A leucine on a loop, lying beside a helix rich in nonpolar side chains, was the most distinctive residue of this site. It belonged to the target, subunit IIB of a PTS sugar transporter from Arachnia.

Target sequence: MTMPNPVKVLCVCGLGMGSSLILRMTVETAVNRMGLNAEIDHTDLSSARSMEPDVVVGQGMHTDELEGVAPVIVSVDDFLDDAAVEEKLRAAFTAAGWDAC

Starting minibinder, 81 residues: SADAERKAFLDIMARYFVKYADALSEDMLREFAQVFAENLTEGQLEHARNAFARVLRKYGHPKVRRVVELLEEALREVRNQ

Predicted complex (target, then binder):
Amino acid sequence: MTMPNPVKVLCVCGLGMGSSLILRMTVETAVNRMGLNAEIDHTDLSSARSMEPDVVVGQGMHTDELEGVAPVIVSVDDFLDDAAVEEKLRAAFTAAGWDAC
Amino acid sequence: SADAERKAFLDIMARYFVKYADALSEDMLREFAQVFAENLTEGQLEHARNAFARVLRKYGHPKVRRVVELLEEALREVRNQ
């Protein structure tokens, strides 16, 4: 199963755009360490569905709130923990059948 | 250690911040600083402030200056218990 290239990753935080930017920077750090070619952006939840991302990463949100936004959904708790975010991304990509290695 | 790793990430984030800084409103800058204040230890918050201050010295960006000011305010609040 081939991962999209570039993979479109969209970061959403329920608190606002400033928090979504922090999450974006954490995800950017993780994705770069994974060696992926990615287009990473951030937005609010109301806009996210129309952007058709491959991956949505949400902080402080239940996966139900992110349902339908992207085929791959990742929920993170500590959006200042780049290692934990990387671990969750790797697991989600594996579960999706994407070859991220 | 986990503390050292968090501090190393804060250094990276401060450098990346310049890339995004022009687009940030005052409300977004306040929220940005508030997230750090709510999620970092005092030592980590001081590290973040110092990291942004170094970026300010290198680039002189007004939004970076604003973040430094906001983090300094947060540090004073934590220290004045």

Every statement about binding here rests on a prediction, with structures and outcomes alike computed rather than measured.

That leucine, target L80, was surrounded by binder R6, F9, F36 and N39. The binder's first two helices also covered L21, I22 and M25 on the target helix, while binder E31 reached target G16, G18 and S19 where that helix began. Each round made one or more swaps in the template, meaning the best design so far.

Round 1 was E31->F, which, according to the structural model, decreased binding. The glutamate, on binder helix 2, had hydrogen bonded to the backbone of target G16, G18 and S19 and to the S19 side chain. The first turn of a helix has free backbone NH groups that suit a carboxylate, and phenylalanine probably could not satisfy them. The variant could not be placed reliably on the target.

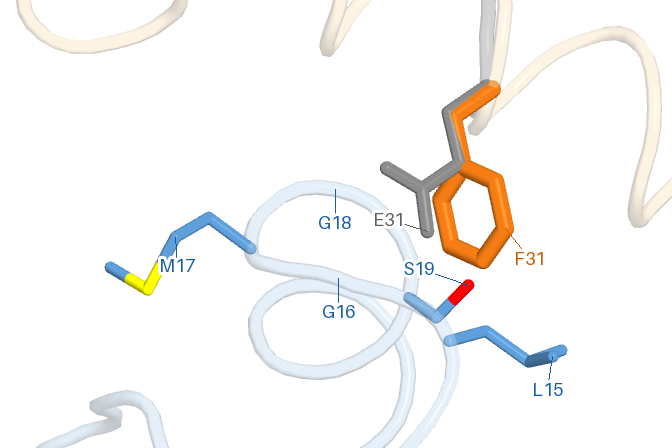
E31->F laid onto the template's pose near target G16, G18 and S19, with the old side chain gray, the new one orange and target residues blue. Here and below, any dashes link polar atoms that lie close in one sampled model; the discussion ignores those that don't recur across predictions.

Round 2, E31->Y, was predicted to give a probably worse binder, again with no dependable placement. Tyrosine can hydrogen bond, but a neutral hydroxyl on a bulky ring was apparently no substitute for the carboxylate. The template kept E31.

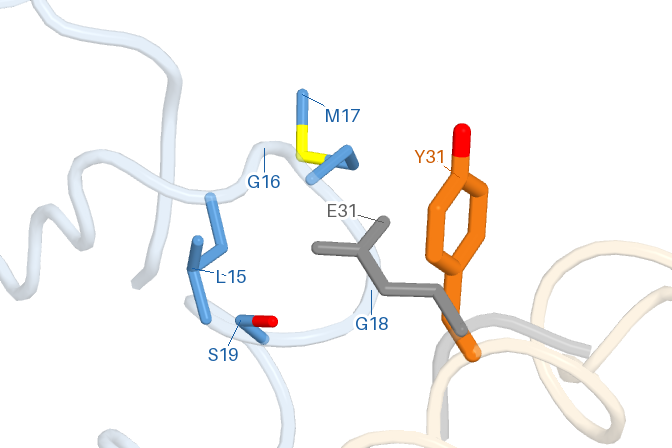
E31->Y beside target L15 through S19.

With A53->E in round 3, predicted binding came out about equal to the template's. This position on binder helix 3 made no lasting contact with the target as either residue, which likely explained why the added charge mattered little. The swap was not kept.

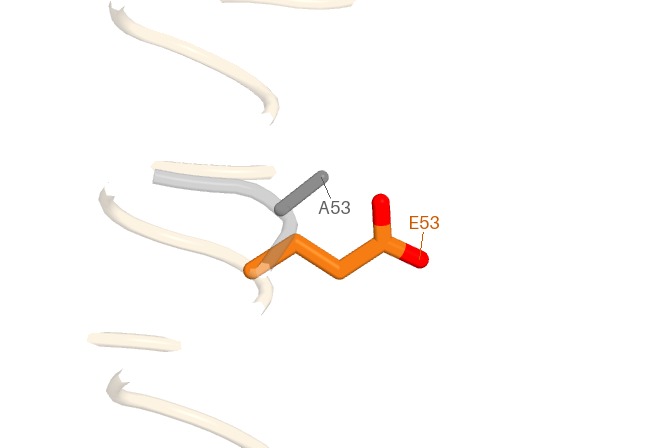
A53->E, with no target residue near enough to draw.

In round 4, F9->L greatly increased modelled binding. From binder helix 1, the leucine lay against the same target residues as the phenylalanine had: T26, T29, L80 and D82. The gains appeared elsewhere, as binder M13 reached target T26 and L80, and binder F32 reached target L21. The smaller side chain may have let the helices settle closer while preserving a nonpolar contact. This variant became the template.

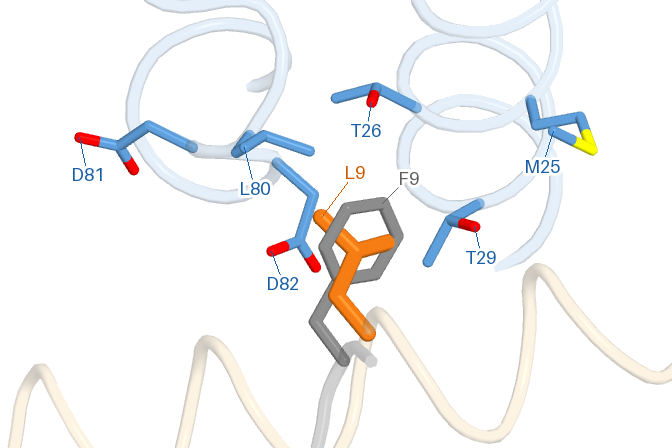
F9->L among target T26, T29, L80 and D82.

Round 5 tried M28->W, and the prediction was a much worse binder. The methionine on binder helix 2 had rested against target M17, and tryptophan extended that contact to target G18, L21 and H42. Meanwhile, binder E31 lost its hydrogen bonds to the target's G16 backbone and to both the backbone and side chain of S19. The large ring seemed to gain its extra surface by disturbing a more valuable neighbor, and it was dropped.

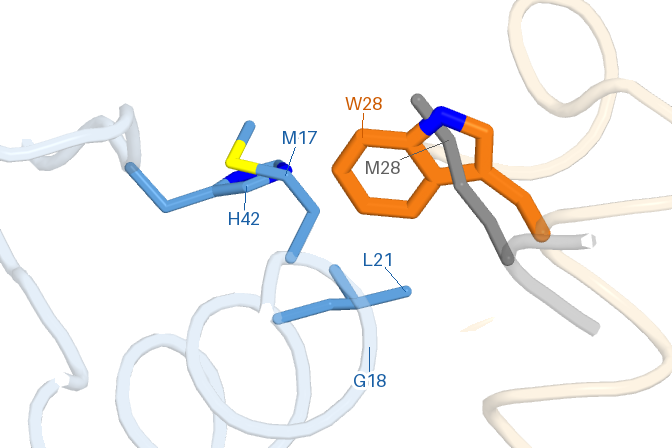
M28->W beside target M17, G18, L21 and H42.

With Y16->M, E31->Q and N39->D together in round 6, computed binding came out far weaker than for the template. Binder Y16 had contacted target M25, E28 and N32, E31 had held the start of the target helix, and N39 had only grazed target L80. No trustworthy pose emerged to show new contacts. Glutamine keeps the shape of glutamate without its charge, which made it a plausible cause, though the three swaps could not be separated. None was retained.

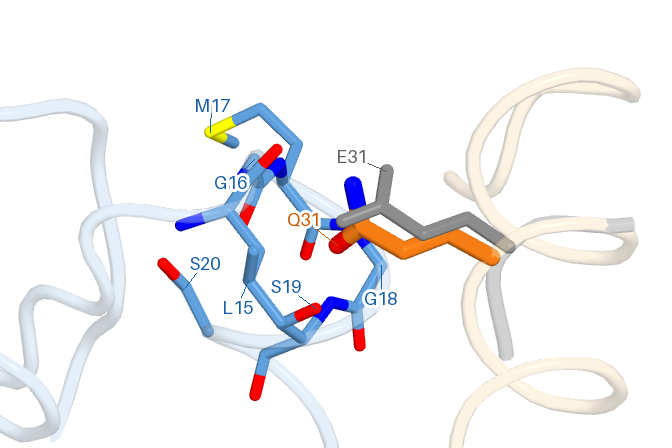
E31->Q laid onto the template's pose near target L15 through S20.

Round 7 combined L9->K, K19->R and L40->Y, which sharply decreased binding in the model and left the binder's placement uncertain. In the template, K19 formed a salt bridge with target E28, while L9 and the loop residue L40 both touched target L80. Burying a lysine's charge in the snug site of L9 may have been costly, although the other swaps could have contributed. The template stood.

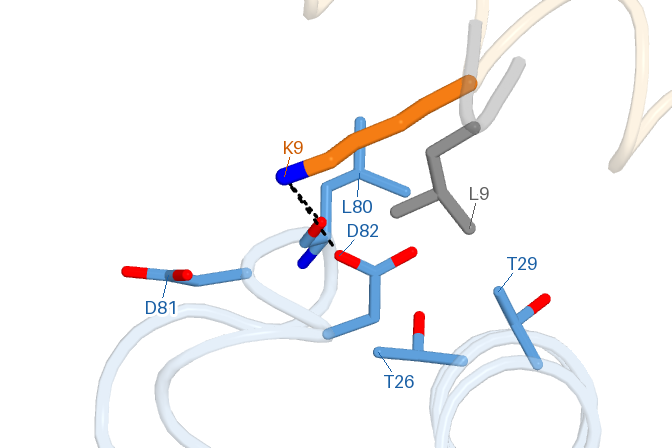
L9->K among target T26, T29, L80 and D82.

Round 8, Y16->N, was predicted to give a probably better binder. The tyrosine on binder helix 1 had packed against target M25 and E28 and hydrogen bonded to target N32, whereas asparagine merely brushed M25. The salt bridge from binder K19 to target E28 also disappeared, as did the bond from binder E31 to the target's G18 backbone. These contacts did not explain the improvement. N16 joined L9 in the template.

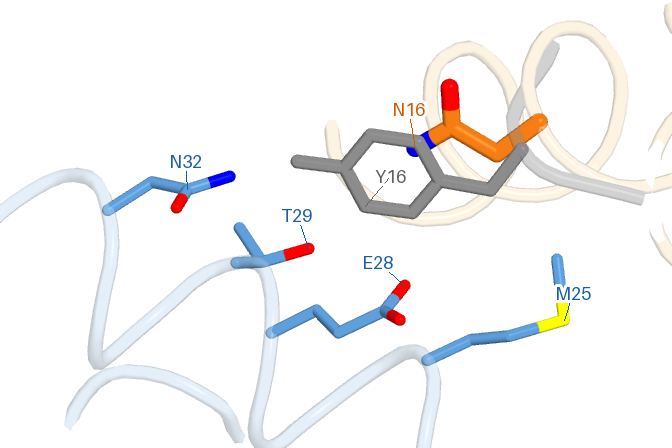
Y16->N near target M25, E28, T29 and N32.

With L9->N, N16->L and Y20->W in round 9, predicted binding came out far below the template's. Binder N9 touched only target D82, giving up T26, T29 and L80. Binder W20 still met target L21 and R24, but lacked the tyrosine's contact with M25 and its hydrogen bonds to R24 and E28. Binder L16 gained packing against target M25 and E28, and the K19 salt bridge returned, yet binder R6 lost its bond to the L80 backbone. Poorer nonpolar packing around position 9 was one possible cause. All three swaps were discarded.

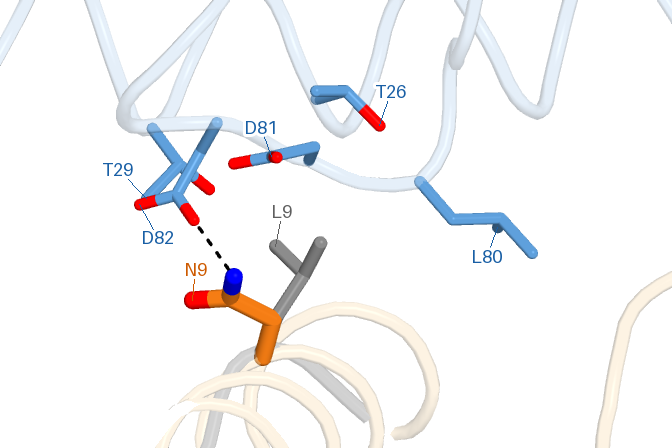
L9->N near target T26, T29, L80 and D82.

Round 10 brought R6->A, N16->F and F32->W, which together greatly decreased modelled binding. Binder R6 had formed a salt bridge with target D78 and a hydrogen bond to the L80 backbone, neither of which an alanine side chain can make. Binder F32 had fitted against target L21, I22 and M25, where tryptophan may have been too large, and F16 put a ring back where asparagine had been preferred. Without a reliable pose these remained inferences, and the template was unchanged.

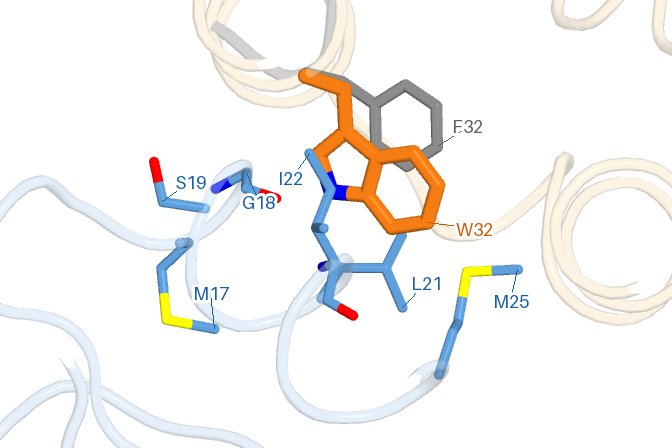
F32->W laid onto the template's pose near target L21, I22 and M25.

Round 11 grouped R6->K, N16->Y and L24->F, giving what was expected to be a much worse binder. Lysine still lay against target L80, but lost the D78 salt bridge and the backbone hydrogen bond, suggesting that charge alone could not replace arginine's branched tip. Binder Y16 regained its old contacts and added target T29, undoing the swap favored in round 8. In the binder loop, F24 touched target L21 as leucine had, while binder F32 lost its own contact there. Nothing was carried forward.

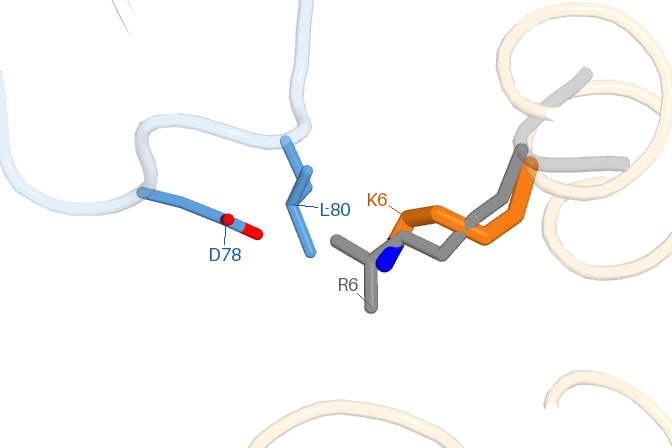
R6->K beside target D78 and L80.

With M28->T in round 12, computed binding came out level with the template's. Threonine preserved the contact with target M17. Binder E31 traded its backbone bond at target S19 for bonds at M17 and G18, the K19 salt bridge reappeared, and binder L40 left target L80. These shifts apparently balanced out, and M28 stayed.

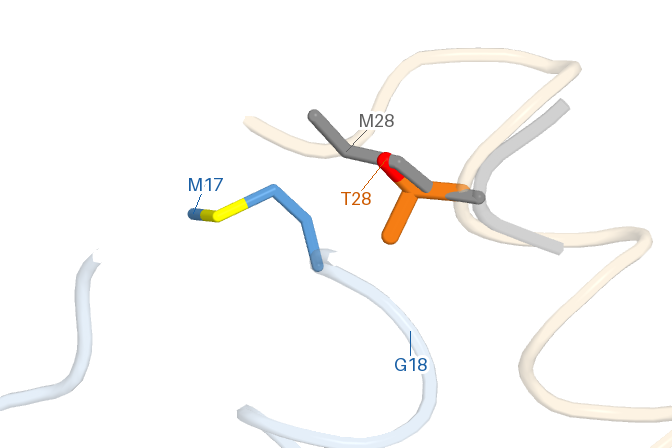
M28->T beside target M17 and G18.

In round 13, M13->A, E31->L and V35->Y strongly decreased binding according to the model, which found no convincing placement. Binder M13 had spanned target I22, M25, T26 and L80, and binder V35 had met target S19, I22 and F79. Alanine probably left a gap, leucine could not supply the glutamate's hydrogen bonds, and tyrosine added bulk and a hydroxyl. The share of each was unknown, and the set was dropped.

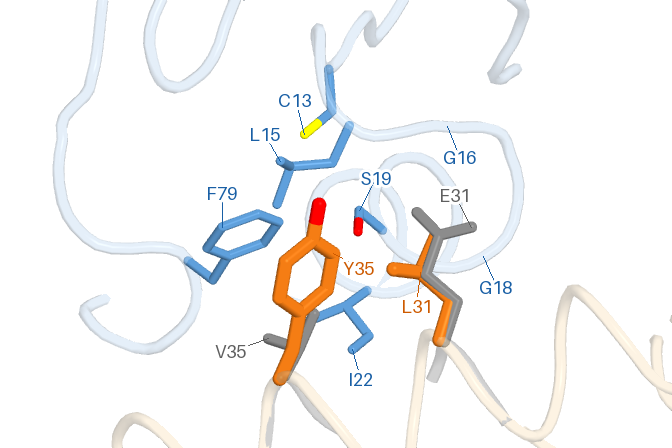
E31->L and V35->Y laid onto the template's pose near target G16, G18, S19, I22 and F79.

Round 14, Y20->F, was probably a neutral change for predicted binding. Phenylalanine kept the packing against target L21, R24 and M25 while giving up the hydroxyl's hydrogen bonds to R24 and E28. The ring therefore seemed to do most of the work, perhaps because water can satisfy such charged side chains equally well. The template kept Y20.

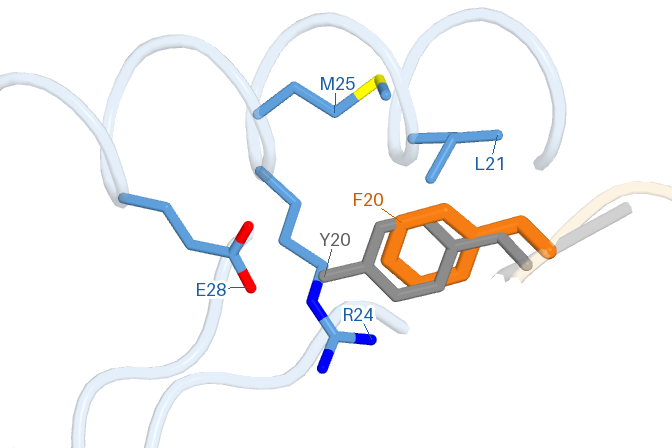
Y20->F among target L21, R24, M25 and E28.

With M28->D, V35->F and A74->K in round 15, predicted binding came out stronger than for the template. Binder F35 kept the valine's contacts with target S19, I22 and F79 and also reached L80. Binder D28 only skimmed target M17 and G18, and position 74 on helix 4 had no steady contact before or after. Binder F17 now met target L21, and E31 exchanged its S19 backbone bond for bonds to M17 and G18. Fuller packing at position 35 was a reasonable explanation, but no variant isolated it. All three swaps entered the template.

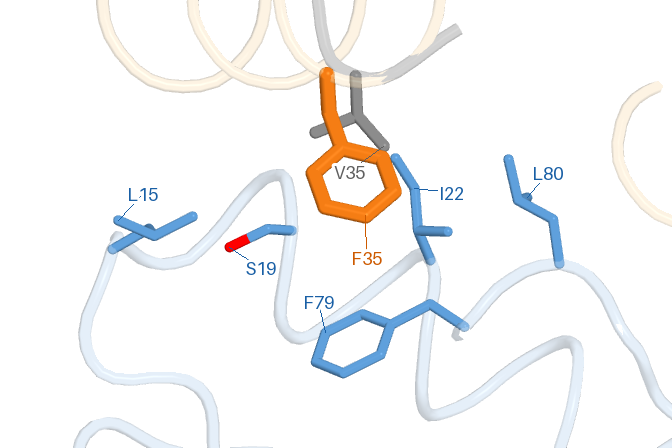
V35->F among target L15, S19, I22, F79 and L80.

In round 16, F36->L left modelled binding essentially unaffected. Both side chains lay against target I22 and L80, so the smaller nonpolar residue appeared sufficient. Binder E31 shifted its contacts from target L15 toward S19, and binder F32 lost target L21, with no clear net effect. F36 remained.

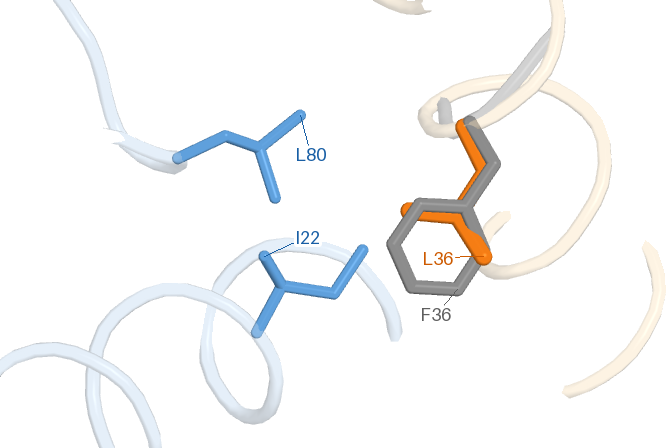
F36->L beside target I22 and L80.

Round 17 combined R6->L, F17->M and D28->E, and the prediction was a far worse binder. Binder L6 touched target L80 but made neither the backbone hydrogen bond nor the D78 salt bridge. The new methionine only grazed target L21 and M25, where phenylalanine had packed against L21, and the new glutamate rested on target M17. Binder M13 also lost target I22 and L80, although the K19 salt bridge returned. The result fitted an important role for R6, but that residue was never changed alone. The swaps were rejected.

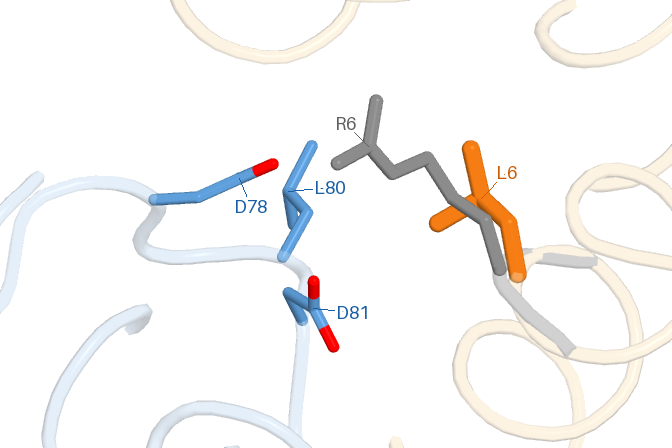
R6->L near target D78, L80 and D81.

The best design overall was the template from round 15, carrying F9->L, Y16->N, M28->D, V35->F and A74->K. It was predicted to bind far better than the start, and its interface was modelled with confidence.

Final sequence: SADAERKALLDIMARNFVKYADALSEDDLREFAQFFAENLTEGQLEHARNAFARVLRKYGHPKVRRVVELLEEKLREVRNQ

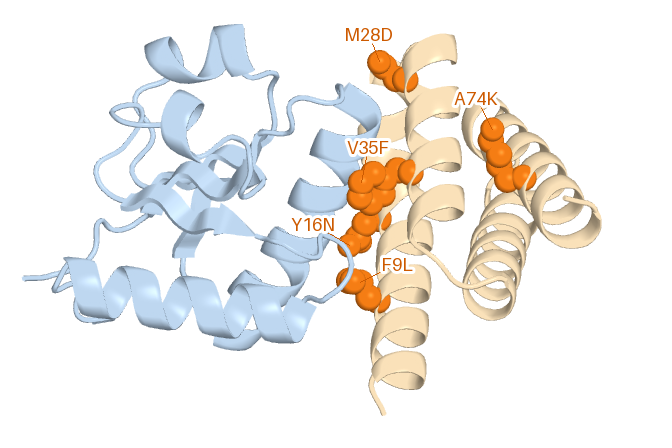
The whole final complex, with the target pale blue, the binder pale orange and side chains that differ from the start as orange spheres.

Taken together, the predictions favored a nonpolar center held between two polar anchors. One anchor was binder E31, whose carboxylate met the backbone around target G16 and G18 and the side chain of S19. The other was binder R6, which engaged target D78 and the L80 backbone. Every variant lacking either ranked lower, though the evidence for R6 came only from combined swaps.

Between those anchors, the modelled interface relied on binder L9, M13, F17, L24, F32, F35, F36 and L40 to cover target L21, I22, M25, F79 and L80. Fit appeared to count for more than size: leucine was much preferred to phenylalanine at binder position 9, either served at 36, and phenylalanine at 35 was part of a favored set. Position 20 accepted tyrosine or phenylalanine, position 16 did better with asparagine than tyrosine, and position 28 tolerated small polar residues. The K19 salt bridge appeared dispensable. The predictions argued against aromatic rings at 31 and tryptophan at 28 and, less directly, against polar residues at 9 and any replacement of the arginine at 6.